The target is the Co-chaperone DjlA N-terminal domain-containing protein from Flammeovirga.

Target sequence: MIADTAHLNEFSYNEKLSFTKVLENMIHADCKVEDEEILYFEEFKKRINLNDEYVIEAKNMETQKCIDILKYMSNAKKQIVYESLIELANADNEFHPNEKVLIDNICQLIKYTP

Starting nanobody, numbered sequentially along the chain: QVQLVETGGGLVQPGGSLRLSCAASGFDFDYHSFGWARQVPGKGLEWVSYITLQGTAEYQDSVKGRFTISRDNAKSTVYLQMNSLKPEDTAVYYCATVRLLFRGLGGMASWGQGTQVTVSS

Predicted complex (target, then binder):
Amino acid sequence: MIADTAHLNEFSYNEKLSFTKVLENMIHADCKVEDEEILYFEEFKKRINLNDEYVIEAKNMETQKCIDILKYMSNAKKQIVYESLIELANADNEFHPNEKVLIDNICQLIKYTP
Amino acid sequence: QVQLVETGGGLVQPGGSLRLSCAASGFDFDYHSFGWARQVPGKGLEWVSYITLQGTAEYQDSVKGRFTISRDNAKSTVYLQMNSLKPEDTAVYYCATVRLLFRGLGGMASWGQGTQVTVSS
């Protein structure tokens, strides 16, 4: 399933918050924020099409609540989240091994097998 | 870094078939999505098809049922099988890496040099 505006509209508000939180955590995971990752995340926020305050709400969401919401999504929605994590990590065409490990850990937590 | 090389274009009669290949190098193929776009004379550049890193395919309405995108990760190659070709399919076809979130042509990041497909009697 392709992550486009129509498919993102099928996500509930809390699913959009959880998706946003996991992408933001991925950007900050290695203490070095790449310009290409920032651009990817800005386009993601535009496609989610919520006000800017939702990003603050997503940042403040409890981590276990975020994981639970993602875990109980359909497999099709989990695939969209996974593919977006890969695209984000690969935004400059340099997929770092640490980012691969983080994505694998996220997949384990949300019970998604790619 | 990223290199994409298209092959397989040529001249074909209406109703005929062609298979385009896109050989990729300089990056980890398995973690990329890919697509095809075409430069149609008089109409400009348009999106044709995408394939995600997990193999899910999407097509422009005008090619659905006639074109099939596929990928072979072991060969680092993307394919476009074009059947039932029409004169309006005449174009330069480009392979590109795709960021699906950016949609359409805006999601196509690294491009090949293109291969000409001409459908004519």

All structures and binding effects here are computed, not measured, and may be mistaken.

Does Y31N make the nanobody bind the target better?

Prediction: No, it binds far worse. In CDR1, the binder's Tyr31 rests against target Ile86, Phe95 and Lys100, and its backbone hydrogen-bonds to Asn90. The mutant cannot be placed reliably on the target, perhaps because a small amide cannot cover this largely nonpolar patch as a ring does. The starting design remains the incumbent, the best so far.

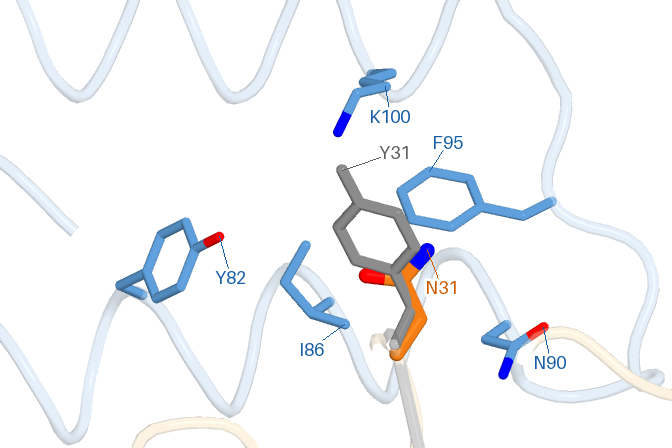
Y31N beside target Ile86, Asn90, Phe95 and Lys100, with the old side chain in gray, the new in orange and target residues in blue. Dashes in these pictures mark polar contacts in a single prediction; the text goes by what most predictions agree on, which may be fewer bonds.

Does the L101M mutant gain or lose affinity for the target?

Prediction: It gains affinity. In CDR3, the binder's Leu101 sits among target helix residues Tyr40, Glu43, Phe44 and Arg47, with a backbone hydrogen bond to Arg47. Methionine keeps these contacts, reaches target Ile2 and adds a backbone bond to Glu87, although binder Arg99 loses its bond to the backbone of target Ala91. The longer, more flexible chain probably fits the site better. L101M is carried forward.

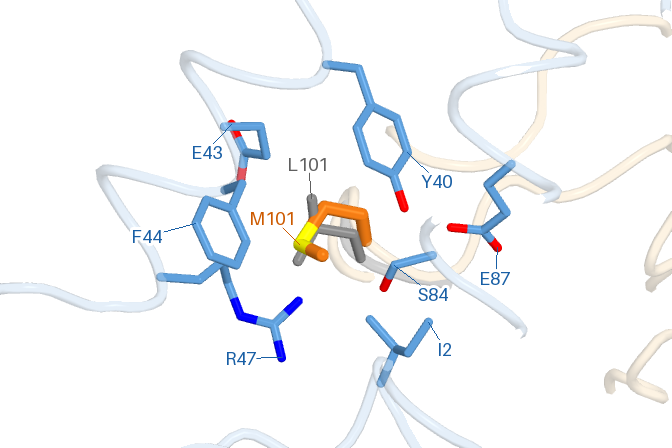
L101M among target Ile2, Tyr40, Phe44, Arg47 and Glu87.

Imagine a binder that differs from the incumbent only by L53Y. How does its affinity compare?

Prediction: Much lower. The binder's Leu53, in CDR2, lies against target Glu83 and Ile86, whereas the tyrosine version finds no dependable binding mode. The ring may be too bulky for the space against this helix.

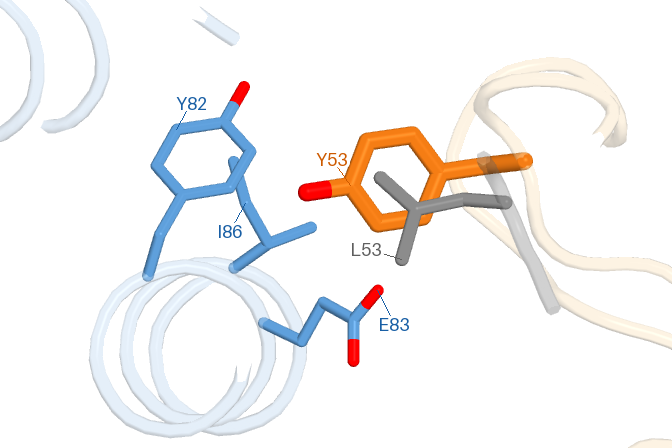
L53Y next to target Tyr82, Glu83 and Ile86.

Does M101R improve binding?

Prediction: No, binding falls sharply. The binder's Met101 nestles against target Tyr40, Glu43, Phe44 and Arg47, and with arginine there the complex becomes uncertain. A likely cause is the cost of burying a positive charge near the target's own Arg47.

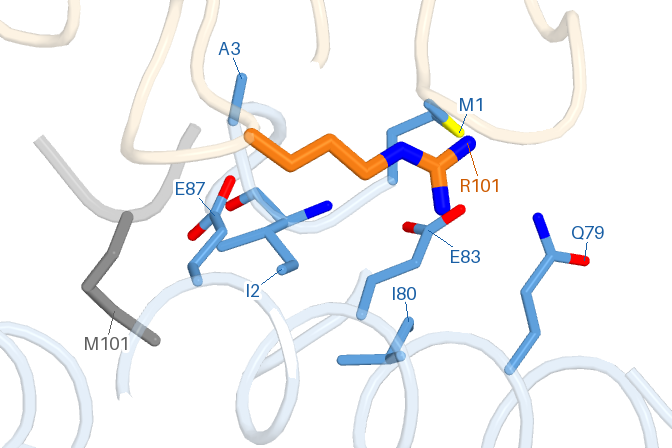
M101R overlaid on the earlier design's pose, near target Ile2, Glu83 and Glu87.

Does L53N/T56I gain or lose affinity?

Prediction: It loses a great deal. In CDR2, binder Leu53 leans on target Glu83 and Ile86, and binder Thr56 on target Met1. The new Asn53 only grazes target Tyr82, Glu83 and Ile86, and the new Ile56 hardly reaches target Gln79. Lost packing plausibly outweighs an added hydrogen bond from binder Tyr31 to target Lys100, though neither swap is tested alone.

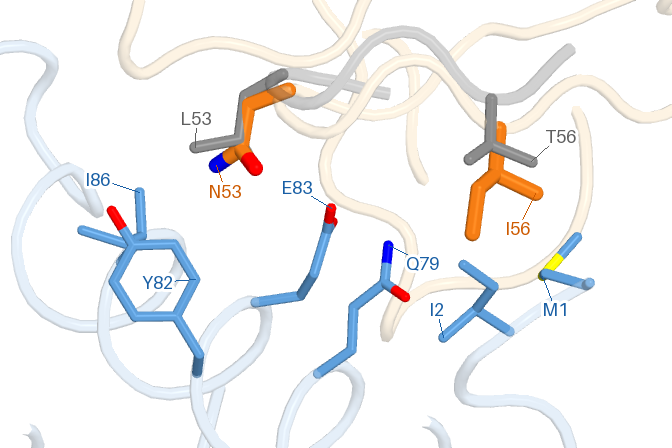
L53N/T56I with target Met1, Gln79, Glu83 and Ile86.

Suppose the incumbent carries Y31T/L100P. How does its affinity compare?

Prediction: Far lower, with no trustworthy arrangement of the complex. Threonine removes the binder ring that covers target Ile86, Phe95 and Lys100. In CDR3, the backbone of Leu100 hydrogen-bonds to target Glu87, and proline has no amide hydrogen to donate. Either change could account for the loss.

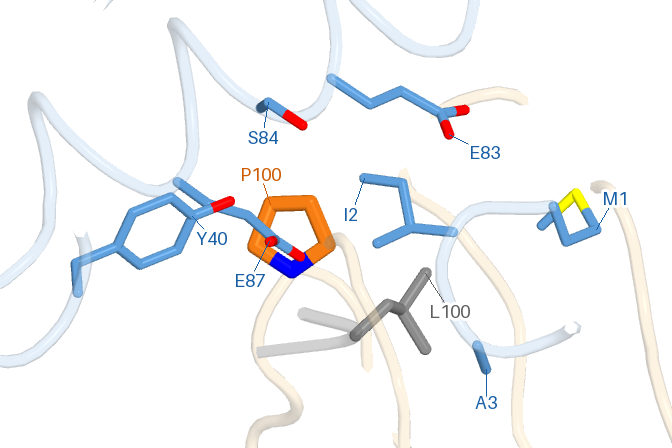
L100P superimposed on the earlier design's pose, near target Ile2, Ser84 and Glu87.

Does M101V/F102L make the binder hold the target more tightly?

Prediction: No, it binds much more weakly. Binder Met101 and Phe102 both press on target Tyr40 and Glu43, with the methionine also meeting Phe44 and Arg47. The mutant has no convincing placement. Shrinking both side chains may leave this surface poorly filled, but the share due to each is unknown.

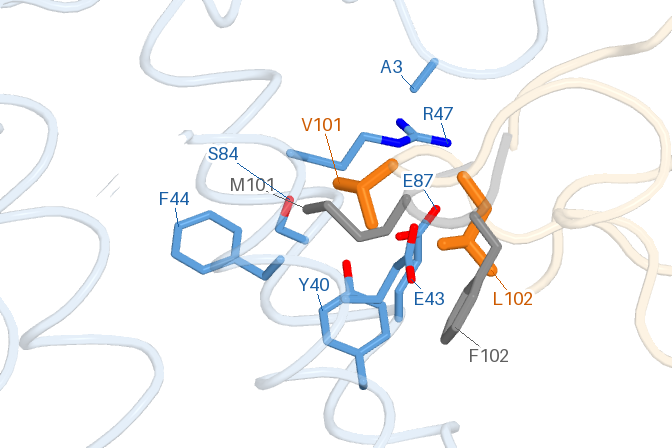
M101V/F102L facing target Tyr40, Glu43, Phe44 and Arg47.

Is affinity gained or lost with Y50H/Q54L?

Prediction: It is gained. In CDR2, the binder's Gln54 contacts target Gln79 and Tyr82 and hydrogen-bonds to Tyr112. Leucine gives up that bond but extends the packing to target Glu83 and Pro114, adding a backbone bond to Glu83. Binder Tyr50 touches target Ala3, while histidine finds no consistent partner.

Elsewhere, binder Leu100 trades packing on target Ile2 for Glu87, and binder Arg103 settles against target Asp4. The broader nonpolar contact at position 54 is an appealing explanation, but the swaps are not separated. Both join the incumbent.

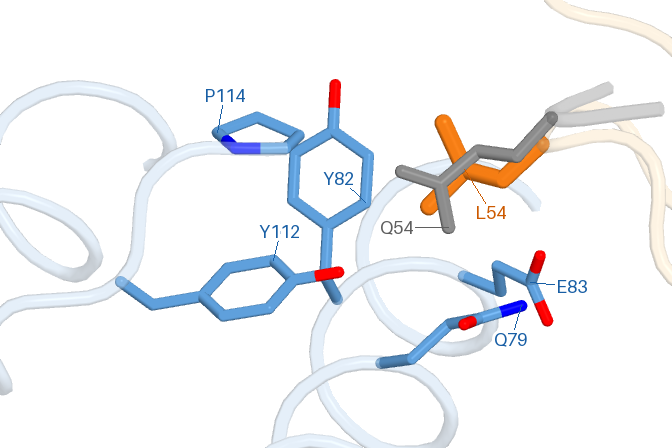
Q54L amid target Gln79, Tyr82, Glu83, Tyr112 and Pro114.

Picture the incumbent with L53R/M101Q. Where does its affinity stand?

Prediction: Far below the incumbent's. Binder Leu53 ordinarily covers target Glu83 and Ile86, and binder Met101 occupies the site around target Tyr40 and Phe44. No reliable complex emerges for the mutant, possibly because charged and polar groups must now shed water to enter sites that suit hydrophobic ones.

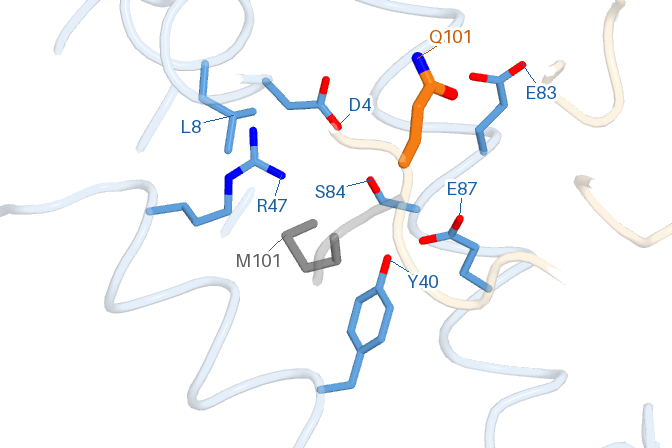
M101Q placed on the earlier design's pose, with target Leu8, Tyr40, Arg47 and Glu87.

Does L100F/M101L strengthen binding?

Prediction: No, it weakens binding greatly, leaving the docking unresolved. In the incumbent, Leu100 lies against target Glu87, and the backbones of both Leu100 and Met101 bond to that glutamate. The starting design docks with leucine at 101, so suspicion falls on the bulkier ring at 100, or on the combination.

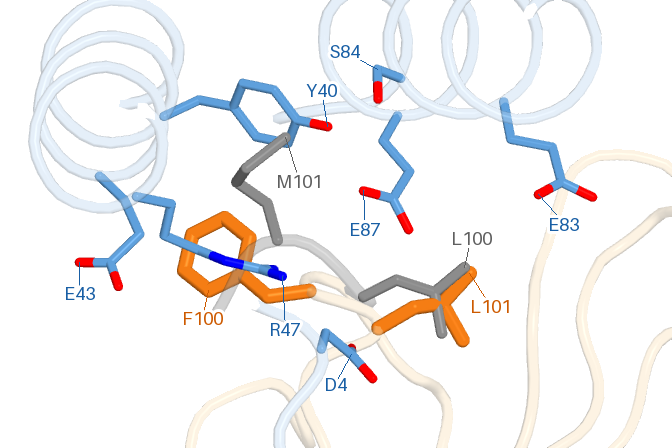
L100F/M101L overlaid on the earlier design's pose, beside target Tyr40, Arg47 and Glu87.

Does the F102N/R103L mutant gain or lose affinity?

Prediction: It loses heavily. The binder's Phe102 packing against target Tyr40 and Glu43 gives way to a hydrogen bond from asparagine to Glu43. Leucine at binder position 103 still touches target Arg47 and removes the like charge beside it, but drops arginine's contact with target Asp4 and bond to Thr5. Binder Met101 also loses its packing on target Glu43 and backbone bond to Glu87, suggesting that the loop loosens.

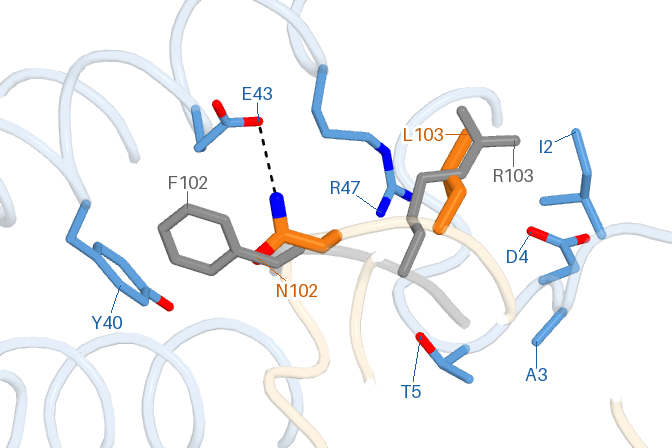
F102N/R103L near target Asp4, Thr5, Tyr40, Glu43 and Arg47.

Imagine changing the incumbent only by L53I/R103S. How does affinity compare?

Prediction: It is higher. Isoleucine at binder position 53 preserves leucine's contacts with target Glu83 and Ile86. The binder's Arg103 touches target Asp4 and Arg47 and bonds to Thr5, but puts a positive charge close to Arg47. Serine instead hydrogen-bonds to that target arginine.

Binder Tyr31 also picks up packing on target Lys100, while binder Leu100 loses its packing on target Glu87. Replacing repulsion with a hydrogen bond may drive the gain, although isoleucine could contribute. Both swaps are kept.

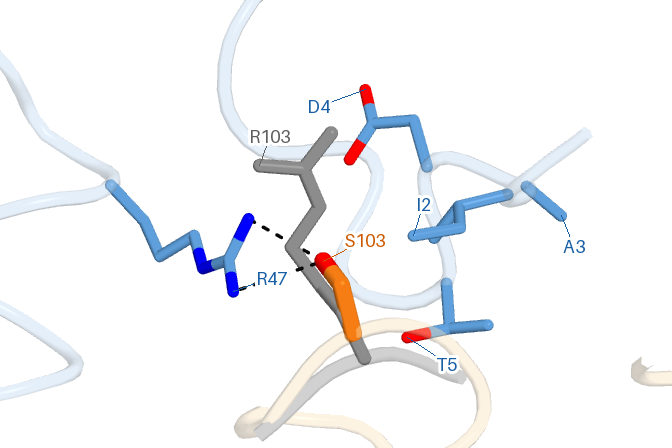
R103S alongside target Asp4, Thr5 and Arg47.

Does R99K/M101F make the nanobody bind better?

Prediction: No, it binds far worse. Binder position 99, in CDR3, only brushes target Glu87 with either residue. Phenylalanine at 101 keeps target Leu8, Tyr40 and Phe44 and reaches Phe19, but lacks methionine's packing on Glu43 and Arg47 and its backbone bonds to Arg47 and Glu87.

The whole binder shifts: its Tyr31 and Ser103 lose their bonds to target Asn90 and Arg47 respectively, and its Phe102 leaves target Tyr40. The rigid ring may fit only by displacing the rest, though its effect is not isolated.

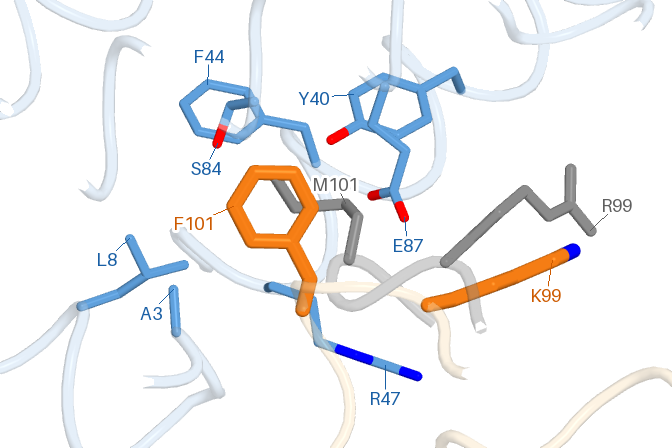
R99K/M101F with target Leu8, Tyr40, Phe44, Arg47 and Glu87.

Does affinity rise or fall with R99Q/S103D?

Prediction: It falls steeply, and the mutant has no well-defined position on the target. Binder Arg99 makes only glancing contact with target Glu87, while binder Ser103 bonds to target Arg47. Aspartate might seem a good partner for that arginine, so these contacts do not explain the result. A more negative loop may simply suit this acidic target poorly.

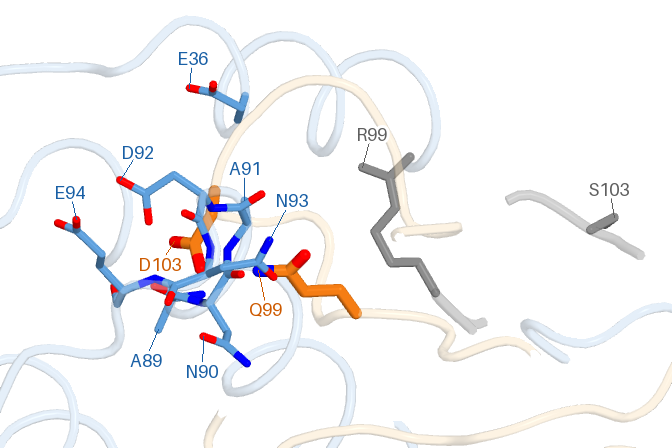
R99Q/S103D superimposed on the earlier design's pose, with target Glu36, Ala91, Asp92 and Glu94.

Consider the incumbent with I53Y/L100Y. How does its affinity compare?

Prediction: Much lower, without a credible bound structure. Binder Ile53 fits against target Glu83 and Ile86, and the backbone of binder Leu100 bonds to target Thr5 and Glu87. Tyrosine at 53 is already unfavorable alone in an earlier design, so crowding there may be enough, leaving the effect at 100 unclear.

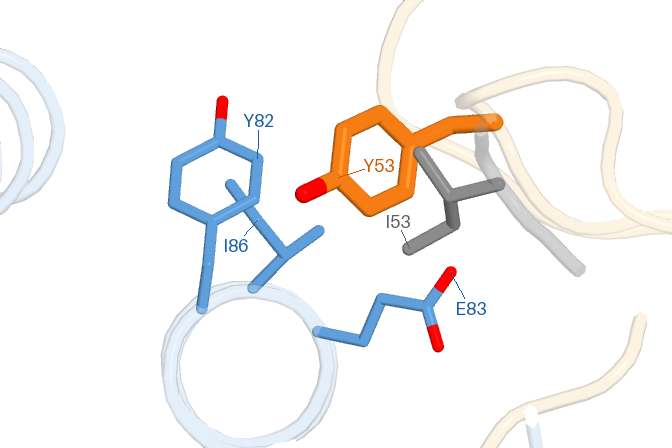
I53Y beside target Tyr82, Glu83 and Ile86.

Does M101L/F102L improve binding?

Prediction: No, binding drops a long way. Leucine at binder position 101 keeps most of methionine's contacts but loses target Leu8 and the backbone bond to Glu87. Leucine at 102 touches target Glu43 but no longer Tyr40. The first swap undoes an earlier gain, and losing the aromatic contact probably adds to the cost.

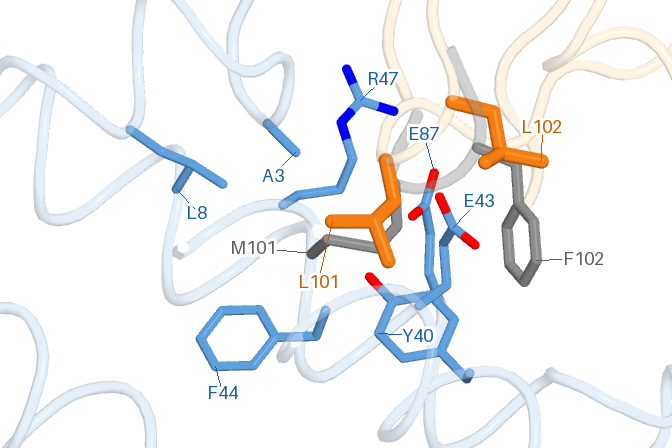
M101L/F102L among target Leu8, Tyr40, Glu43, Arg47 and Glu87.

Does the L54N/V98A mutant gain or lose affinity?

Prediction: It loses by a wide margin. Asparagine at binder position 54 retains contact with target Gln79 and the backbone bond to Glu83, and adds a bond to Tyr112, but gives up leucine's packing on Tyr82, Glu83 and Pro114. Binder position 98, in CDR3, scarcely meets target Glu87 either way. Lost packing seems the likelier cause, although alanine could alter the loop's support.

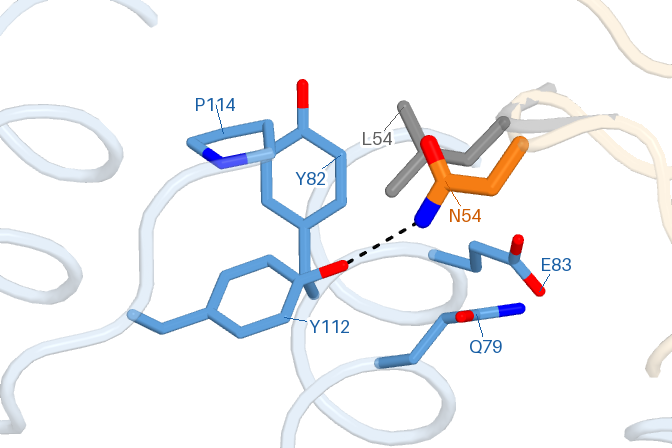
L54N near target Gln79, Tyr82, Tyr112 and Pro114.

Suppose a binder differs from the incumbent only by I53P/F102Y. How does its affinity compare?

Prediction: Far lower, and how it would sit on the target is uncertain. Proline may distort CDR2 where binder Ile53 meets target Glu83 and Ile86. Tyrosine adds a hydroxyl to the binder ring lying against target Tyr40 and Glu43, where there may be little room. The pair does not reveal which matters more.

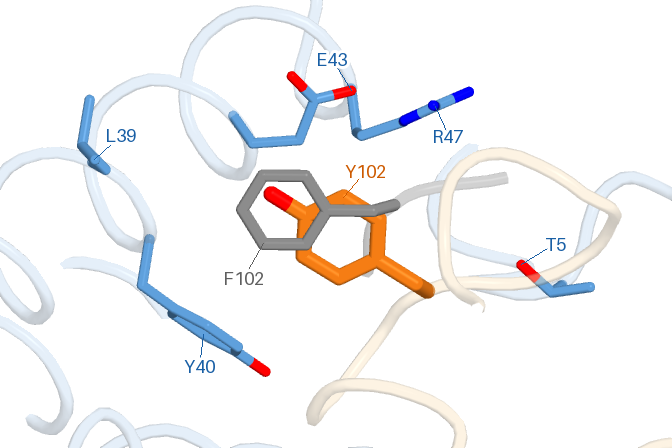
F102Y set on the earlier design's pose, by target Leu39, Tyr40 and Glu43.

Does L54M make the nanobody bind the target better?

Prediction: No, binding stays about the same. Methionine reproduces leucine's packing against target Gln79, Tyr82, Glu83 and Pro114, along with the backbone bond to Glu83, although binder His32 loses its hydrogen bond to target Asn90. The site appears to accept either hydrophobic chain. The incumbent keeps Leu54.

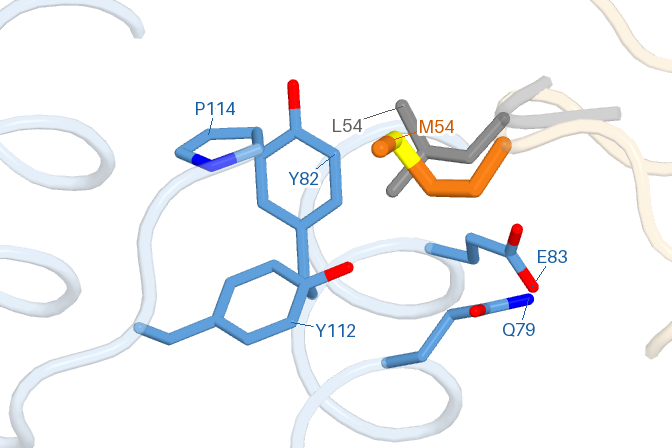
L54M amid target Gln79, Tyr82, Glu83 and Pro114.

The best design overall carries Y50H/L53I/Q54L/L101M/R103S. It is predicted to bind far better than the starting nanobody, and its interface is modelled with confidence.

Final sequence: QVQLVETGGGLVQPGGSLRLSCAASGFDFDYHSFGWARQVPGKGLEWVSHITILGTAEYQDSVKGRFTISRDNAKSTVYLQMNSLKPEDTAVYYCATVRLMFSGLGGMASWGQGTQVTVSS

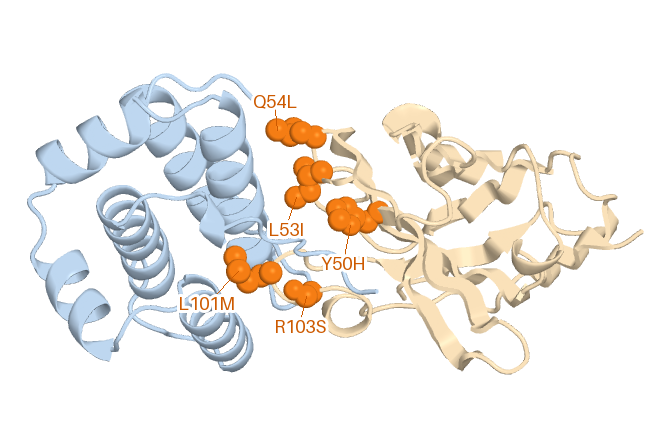
The whole final complex, with the target in pale blue, the binder in pale orange and side chains that differ from the start as orange spheres.

For this target, the predictions favor closely fitted hydrophobic side chains supported by hydrogen bonds. In CDR3, that means methionine at 101 against target Leu8, Tyr40, Glu43, Phe44 and Arg47, phenylalanine at 102 against target Tyr40 and Glu43, and a backbone at 100 and 101 able to bond to target Glu87. A small, neutral serine at 103 appears to suit target Arg47.

In CDR2, they favor leucine or isoleucine at 53 against target Glu83 and Ile86, and leucine or methionine at 54 against target Tyr82 and Pro114. In CDR1, they favor keeping Tyr31 over target Ile86, Phe95 and Lys100. Binder His32, Thr52, Thr56 and Glu58 add hydrogen bonds to target Asn90, Glu83, Gln79 and His7 respectively, and binder His50 touches target Thr5 in the final model, though none is tested alone.

The clearest things to avoid are asparagine at binder position 31, tyrosine at 53 and arginine at 101. Paired swaps also caution, less decisively, against proline or aromatic rings at 100, a ring at 101, replacing Phe102, making CDR3 acidic, and trading hydrophobic packing at 53, 54 or 101 for polar side chains.